The starting design is a 125-residue nanobody that sits on a RelE/ParE family type II toxin from Lactobacillus gasseri, mainly through its CDR3 loop. Every structure and outcome here is a computed prediction, and none comes from an assay.

Target sequence: MSYLKKNCKKIIDRLDEFSAASNLSEIPSDPPPRCHPLTGNLNNKFAVDVSGNYRMIFEGYDKNDKLSIKKSEIVTIQIVAIDDYH

Starting nanobody, numbered sequentially rather than by an antibody scheme: QVQLVESGGGLVQAGGSLRLACIASGRTFSELSMAWFRQAPGKEREFVAAILSTGGSPYYGESVKGRFTISRDNAKNTVYLQMNRLKPEDTAVYFCAANRRGNAILKFPDLWGFWGQGTQVTVSS

Computed backbone of the complex, before any changes:
């Protein structure tokens, strides 16, 4: 059973926070939600904390629907994974 | 709340076309982001296409990009899925979905709050 089926509420809360923002730079990098870029094989992606040891991993897109790594350009996101921290 | 009713499904030969429609009621349609998902027997519901309430380019699943077109008509409270060059692998129940978020591409079915009953599409070889 996926984390989404059991924990949708917190994911939805994060999505509602982003819906209220003009762009990703308005989402705090401090906990919570601790919005931050990822590195390594995920270096074009971001994460926010959702609950316990889980995070929402997503890509950001600018107003021209192009992938962006600059928070101030990002007006649309696509969730790519819900992932367990360790 | 929101009610969604799909239509336009049926049987079609491979290479053919179908156009699905989904009529929304119960909330201001222009505030809704709309999507199509599909589910083949024994498989999980798969993202097909979405069109966000805030506008911009539609989004497509990789297996349908270039063949399917999602569009919306706010005057008719309707979202459409034009399906061209259909393949047997496109055989599934197609579901219309809606939510009130305008700035997130949500390919996970669990994140959509409103659903239609589904319409069957069968593509014969």
């Amino acid at each position: 059973m996926s984390y989404l089926k059991k924990n949708c509420k917190k994911i939805i809360d994060r999505l509602d926070e982003f819906s209220a923002a003009s762009n990703l730079s308005e989402i705090p990098s401090d906990p919570p939600p601790r919005c931050h870029p990822l590195t390594g094989n995920l270096n074009n992606k971001f994460a926010v904390d959702v609950s316990g040891n889980y995070r929402m991993i997503f890509e950001g897109y600018d107003k021209n629907d192009k992938l962006s790594i600059k928070k101030s350009e990002i007006v649309t996101i696509q969730i790519v994974a819900i992932d367990d921290y360790h | 709340q929101v009610q969604l009713v799909e239509s336009g499904g049926g049987l079609v030969q491979a290479g053919g076309s179908l156009r699905l429609a989904c009529i929304a009621s119960g909330r201001t349609f222009s505030e809704l982001s709309m999507a199509w998902f599909r589910q083949a027997p024994g498989k999980e519901r798969e993202f097909v296409a979405a069109i966000l309430s805030t506008g911009g380019s539609p989004y497509y699943g990789e297996s349908v990009k270039g063949r399917f077109t999602i569009s919306r008509d706010n005057a008719k409270n309707t979202v459409y899925l034009q399906m061209n060059r259909l393949k047997p692998e496109d055989t599934a129940v197609y579901f219309c979905a809606a939510n009130r978020r305008g700035n997130a591409i949500l390919k996970f079915p669990d994140l959509w709050g409103f659903w239609g009953q589904g319409t069957q599409v069968t593509v014969s070889s």

In CDR3, Asn103 and Ile105 form backbone hydrogen bonds with target Ile77, in a strand. The binder's Leu106, Phe108 and Leu111 cover a hydrophobic patch formed by target Leu4, Ile11 and Leu15, in helices, and Ile79, in the strand. Binder Arg101 makes a salt bridge with target Asp16, and Ser57 in CDR2 hydrogen-bonds to target Asp65, in a loop. Each step makes replacements in the parent sequence, meaning the best design so far.

With G56R, the binder is predicted to bind the target more readily. Gly56 in CDR2 only grazes target Asp65. Arginine lies against that residue, forms a salt bridge with it and hydrogen-bonds to target Thr76. Placing a long, positive side chain beside the carboxylate probably explains the gain, and this variant becomes the parent sequence.

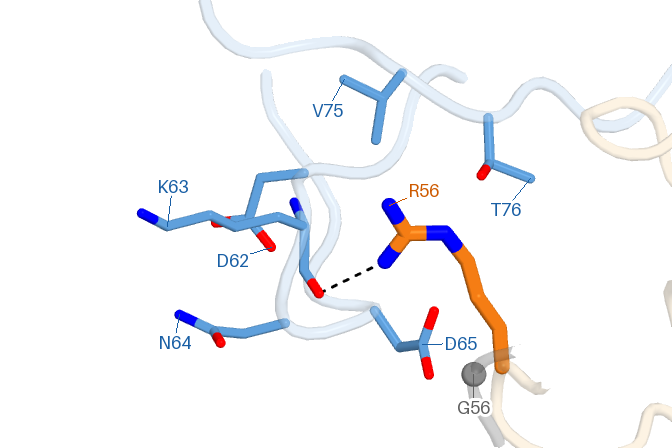
G56R near target Asp65 and Thr76, with the old side chain gray, the new one orange and target residues blue. These views use one predicted model apiece and draw its polar contacts as dashes; the description keeps to bonds found in a majority of the models.

Following S57L/R101G/F108W/L111H, predicted binding is far weaker. No reliable pose emerges, so the new contacts are unknown. The replacements remove the side chains that pair with target Asp65 and Asp16, and alter two that cover target Leu4. Any could be responsible, and the parent sequence stays.

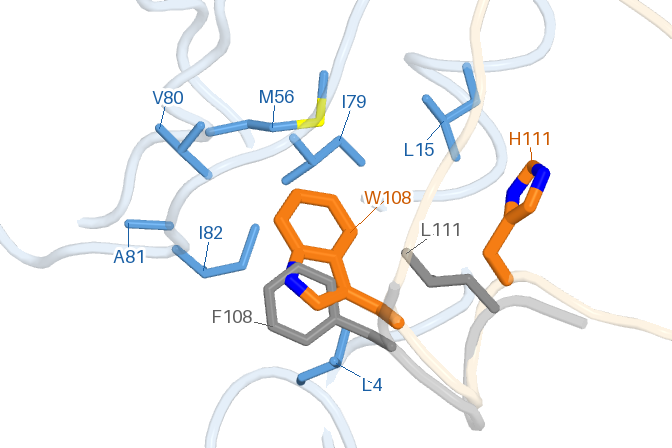
F108W/L111H laid onto the parent's pose, near target Leu4, Leu15 and Ile79.

Consider R101A/I105L/F108V/L111V. Modelled affinity falls far below that of the parent sequence, and the binder cannot be placed with confidence. Alanine cannot keep the salt bridge to target Asp16, and the valines may be too short to cover target Leu4, Ile11 and Ile79. The set is dropped.

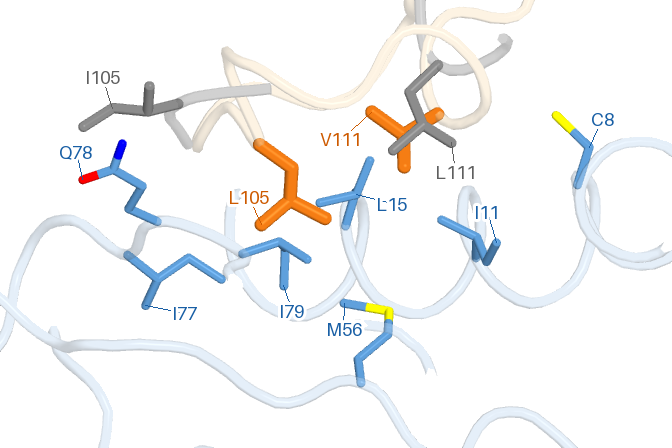
I105L/L111V near target Ile11, Leu15, Ile77 and Gln78.

For R101Q/A104I/I105V/K107P, the prediction is a tighter binder. Ala104 only brushes the target, whereas isoleucine nestles against target Leu15, Phe18, Ile77 and Ile79. Binder Gln101 trades the salt bridge to target Asp16 for a hydrogen bond, and neighbouring Arg100 takes up the bridge. Binder Val105 keeps the backbone pairing with the strand, while Pro107, like the lysine before it, makes little contact. Filling the hydrophobic space between helix and strand is a plausible source of the gain, though no variant isolates it. All four replacements carry forward.

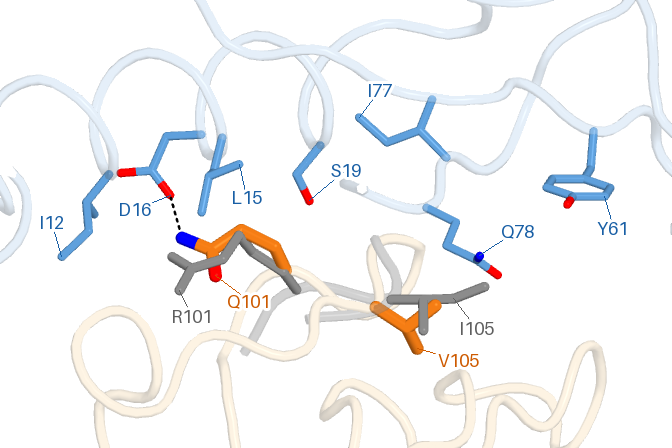
R101Q/I105V near target Leu15, Asp16, Ser19 and Gln78.

Following S57T, the modelled complex is less stable. Threonine keeps serine's hydrogen bond to target Asp65 and adds packing there, while binder Asn103 loses touch with target Thr76. These small shifts do not clearly explain the decline. Ser57 stays.

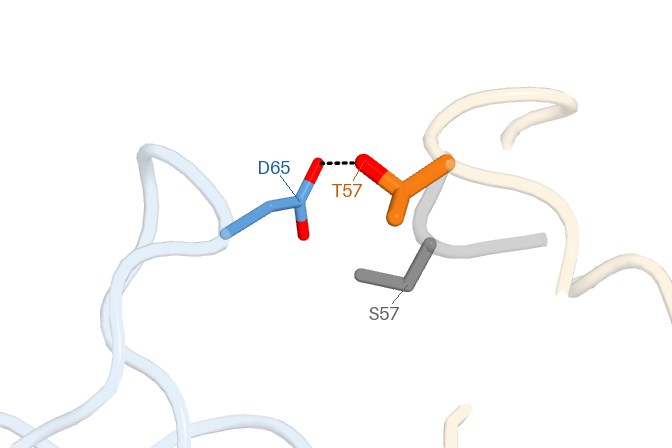
S57T beside target Asp65.

With D110E, the binder is expected to bind about as before. Asp110 in CDR3 rests on target Leu4 and Lys5, and glutamate keeps the charge but touches only Leu4. The extra length brings no evident benefit, so the parent sequence is unchanged.

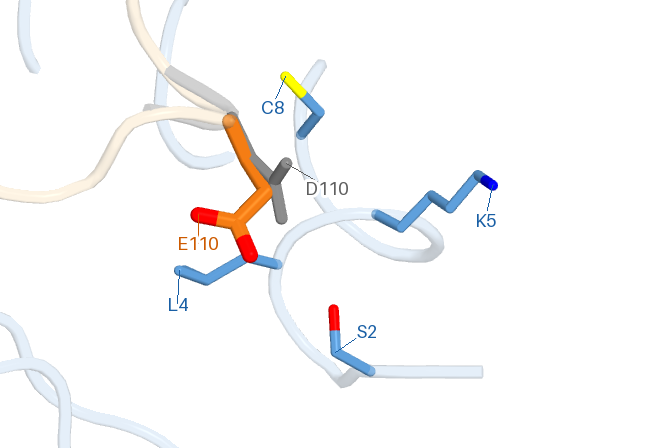
D110E near target Leu4, Lys5 and Cys8.

Following N99D/Q101R/L106N/D110E, predicted binding is stronger. Binder Arg101 regains its salt bridge to target Asp16 while resting on Leu15 and Ser19. Binder Asn106 touches target Ile79 as leucine did, Glu110 lies on target Leu4 and Lys5, and position 99 has no lasting contact either way. Binder Leu111 gains target Leu15 and loses Cys8. The restored charge pair is a likely contributor, but the credit belongs to the set, which becomes the parent sequence.

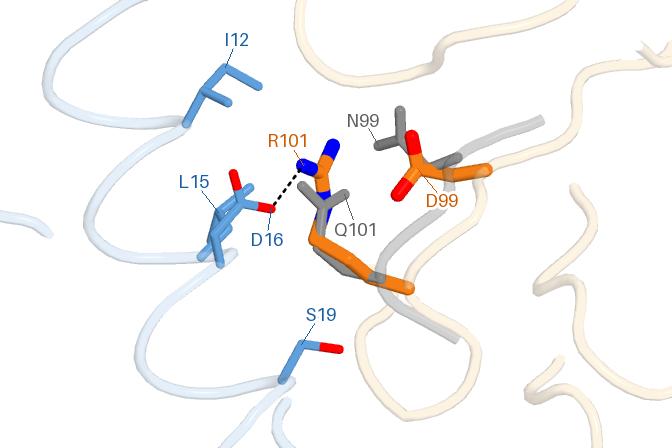
N99D/Q101R near target Leu15, Asp16 and Ser19.

Consider Y59H/R101Y/N103F/F108P. Computed affinity drops sharply. Binder Tyr101 makes broad contact with the helix but cannot form a salt bridge to target Asp16. Binder Phe103 gives up asparagine's hydrogen bonds to target Ser19 and the Val75 backbone. Of the patch that binder Phe108 covered, proline reaches only target Leu4, and binder His59 leaves target Gln78. The backbone bond from binder Val105 to target Ile79 also goes. New aromatic packing apparently cannot offset these losses, and the set is dropped.

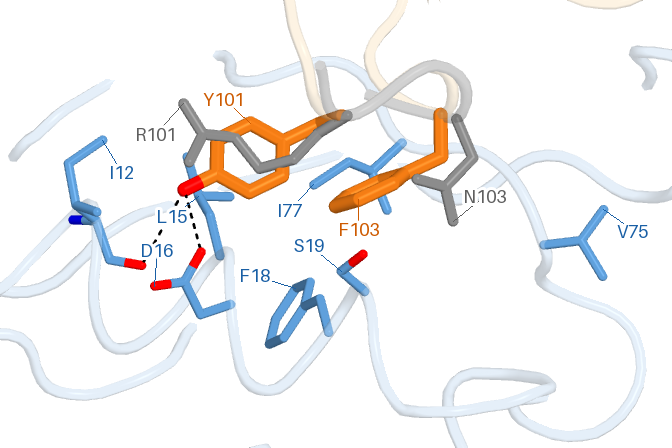
R101Y/N103F near target Leu15, Asp16, Phe18 and Ser19.

For S57D/R101T/N106L/L111N, the prediction is a far looser binder, with no dependable pose. Binder Asp57 would face the like charge of target Asp65, threonine cannot bridge to target Asp16, and binder Asn111 would bring a polar group to target Ile11 and Leu15. Leu106 was present in earlier parents, making it a less likely cause. Nothing carries forward.

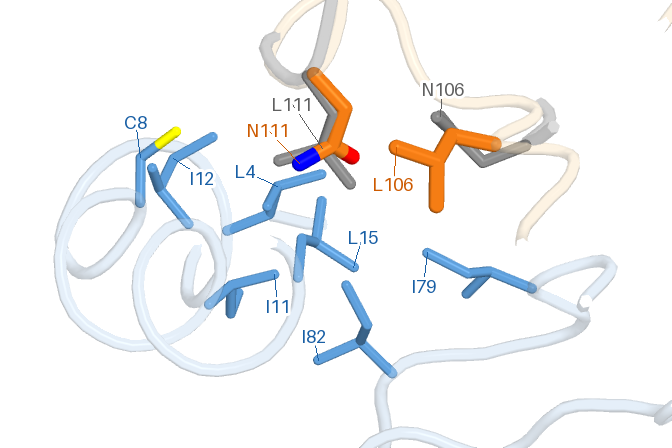
N106L/L111N laid onto the parent's pose, near target Ile11, Leu15 and Ile79.

Following E31D, the modelled complex is about equally stable. Neither acid at this CDR1 position makes lasting contact with the target, which fits the lack of effect. Glu31 stays.

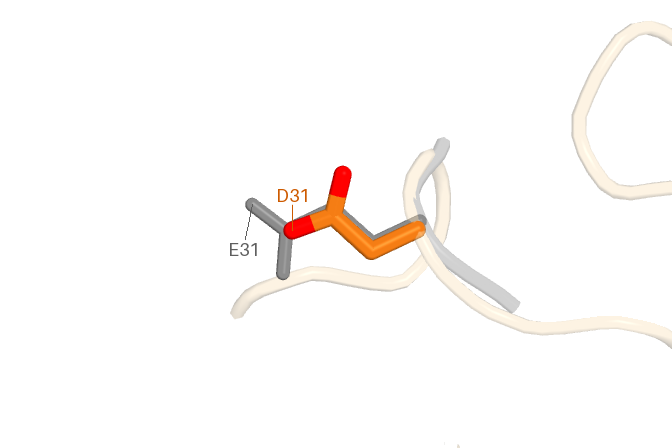
E31D, with no target residue close enough to be drawn.

With S57T/V105S/F108Y/E110K, the binder is predicted to bind much as before. Binder Thr57 keeps the hydrogen bond to target Asp65. Binder Ser105 retains the backbone pairing and hydrogen-bonds to target Gln78, where valine packed. Binder Tyr108 preserves phenylalanine's contacts and adds a hydrogen bond to the backbone of target Ile82, while binder Lys110 moves from target Leu4 toward Cys8, still touching Lys5. These positions seem to allow some variety, although gains and losses could cancel. The parent sequence stays.

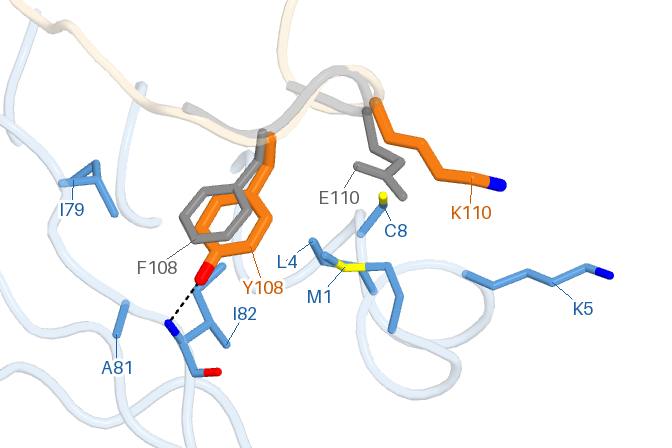
F108Y/E110K near target Leu4, Lys5, Cys8 and Ile82.

Following L52S/V105Y/F108Y/E110L, predicted binding is far weaker. Serine loses the contact that Leu52 in CDR2 makes with target Thr76. Binder Tyr105 reaches that threonine and keeps the backbone pairing, and Leu110 keeps glutamate's contacts. Binder Tyr108, tolerated in the previous step, now misses target Ile79. The bulk at 105 or the shortening at 52 may disturb the fit, but the contacts do not explain so large a fall. The set is dropped.

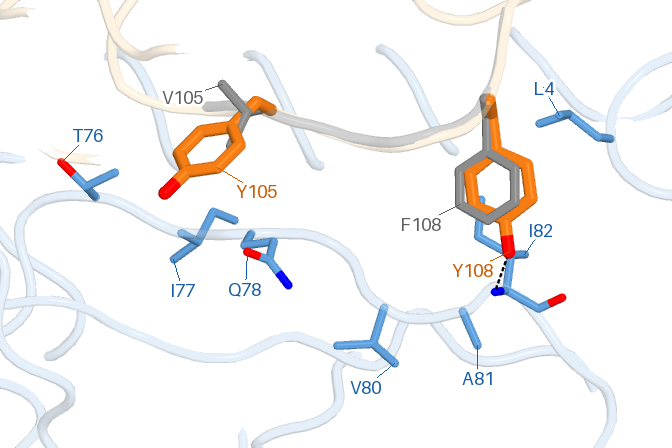
V105Y/F108Y near target Leu4, Thr76, Gln78 and Ile82.

Consider R56Q/R101D/N103F/L111F. Modelled affinity is greatly lowered, and no trustworthy pose is found. The replacements remove the arginines facing target Asp65 and Asp16, put an acid beside the latter, and strip the side-chain hydrogen bonding from binder position 103. Phenylalanine may also crowd the space Leu111 fills. The parent sequence is kept.

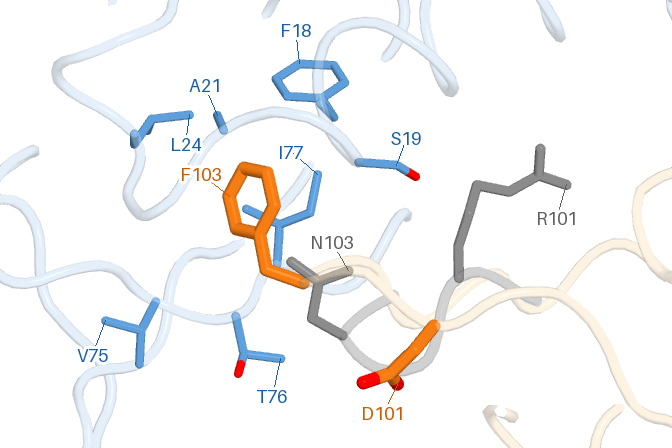
R101D/N103F near target Phe18, Ser19, Val75 and Ile77.

For S53W/R56G/S57I/F108N, the prediction is a much looser binder. Binder Gly56 loses the salt bridge to target Asp65, although Ile57 still holds that residue through a backbone hydrogen bond and packing. Binder Trp53, like serine, finds no lasting contact. Binder Asn108 only skims target Ile82, leaving the patch that phenylalanine covered. Undoing G56R while uncovering this surface probably accounts for much of the loss, and the set is dropped.

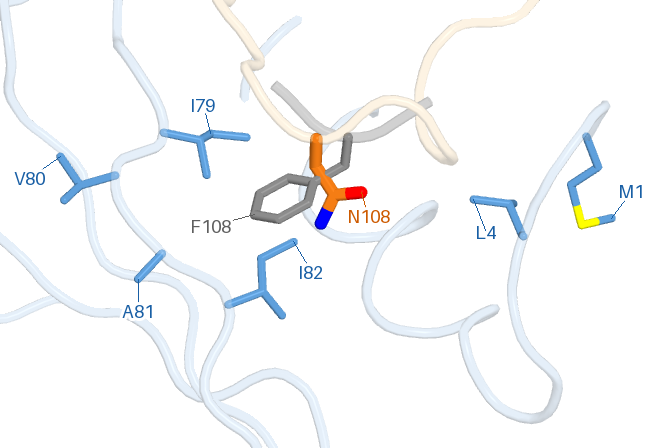
F108N near target Leu4, Ile79, Ala81 and Ile82.

Following R56G/R100K/G102L/P107K, the modelled complex is far less stable. Binder Gly56 again gives up target Asp65, and Lys100 fails to keep arginine's salt bridge to target Asp16 despite having the same charge. Binder Leu102 gains a backbone hydrogen bond to target Ser19, while Lys107 makes no lasting contact. The lost charge pairs, along with CDR2's lost packing on target Thr76 and Gln78, are likely causes. The parent sequence stays.

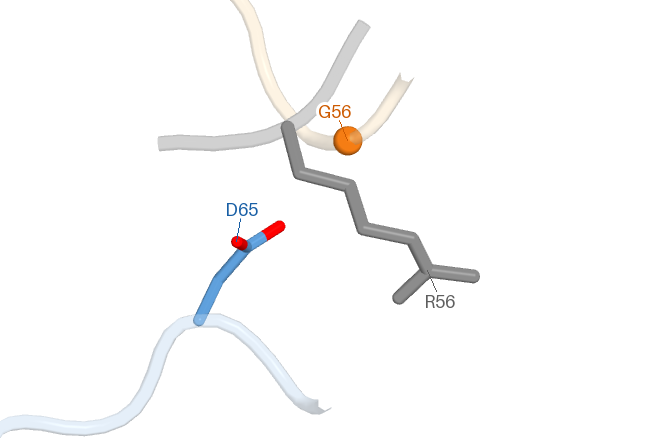
R56G beside target Asp65.

With L52T/R56K/V105L/F108N, the binder is predicted to bind less readily. Binder Thr52 and Lys56 make only glancing contact with target Thr76 and Asp65, respectively, so here too lysine does not reproduce arginine's salt bridge. Binder Leu105 keeps valine's contacts, but Asn108 retains only target Leu4. The thinner coverage fits the decline, and the set is dropped.

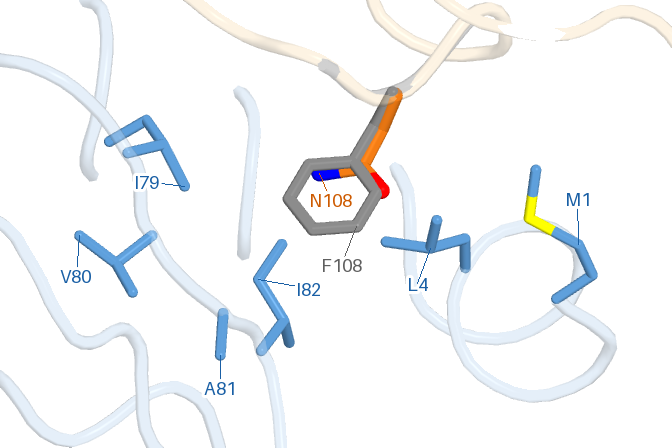
F108N near target Leu4, Ile79 and Ile82.

The best design overall carries G56R/N99D/A104I/I105V/L106N/K107P/D110E, with Arg101 restored. It is predicted to bind far better than the starting design, and its interface is modelled with confidence.

Final sequence: QVQLVESGGGLVQAGGSLRLACIASGRTFSELSMAWFRQAPGKEREFVAAILSTGRSPYYGESVKGRFTISRDNAKNTVYLQMNRLKPEDTAVYFCAADRRGNIVNPFPELWGFWGQGTQVTVSS

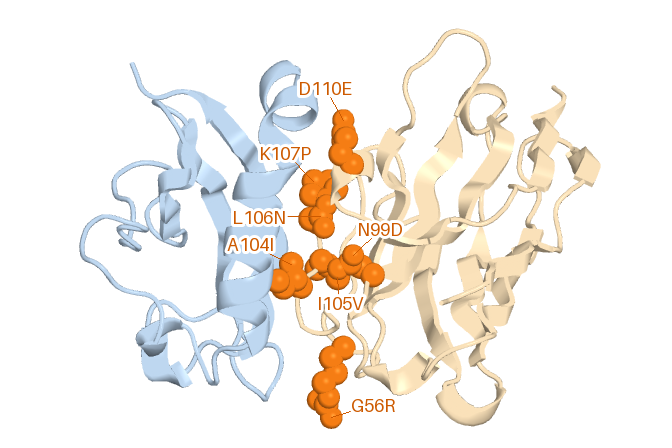
The whole final complex, with the target pale blue, the binder pale orange and side chains that differ from the start as orange spheres.

The predictions favor a binder that pairs its CDR3 backbone with target Ile77 and Ile79 and covers the hydrophobic surface between strand and helices. On the binder, that means isoleucine at 104, phenylalanine or possibly tyrosine at 108, and leucine at 111. Position 105 works through its backbone and accepts a modest side chain, while asparagine at 103 supplies hydrogen bonds to target Ser19 and Val75. At the edges, the predictions favor arginine at binder position 56 for target Asp65, and at 100 and 101 for target Asp16, with binder Ser57, Leu52 and Tyr59 in support. Binder positions 31 and 110 appear more permissive.

The predictions disfavor acids facing the target's aspartates, lysine in place of the bridging arginines, small side chains at 108, phenylalanine at 103 and departures from leucine at 111. These warnings come from combined replacements, so their individual weights are uncertain. Arg56 is the only gain shown by a replacement made alone.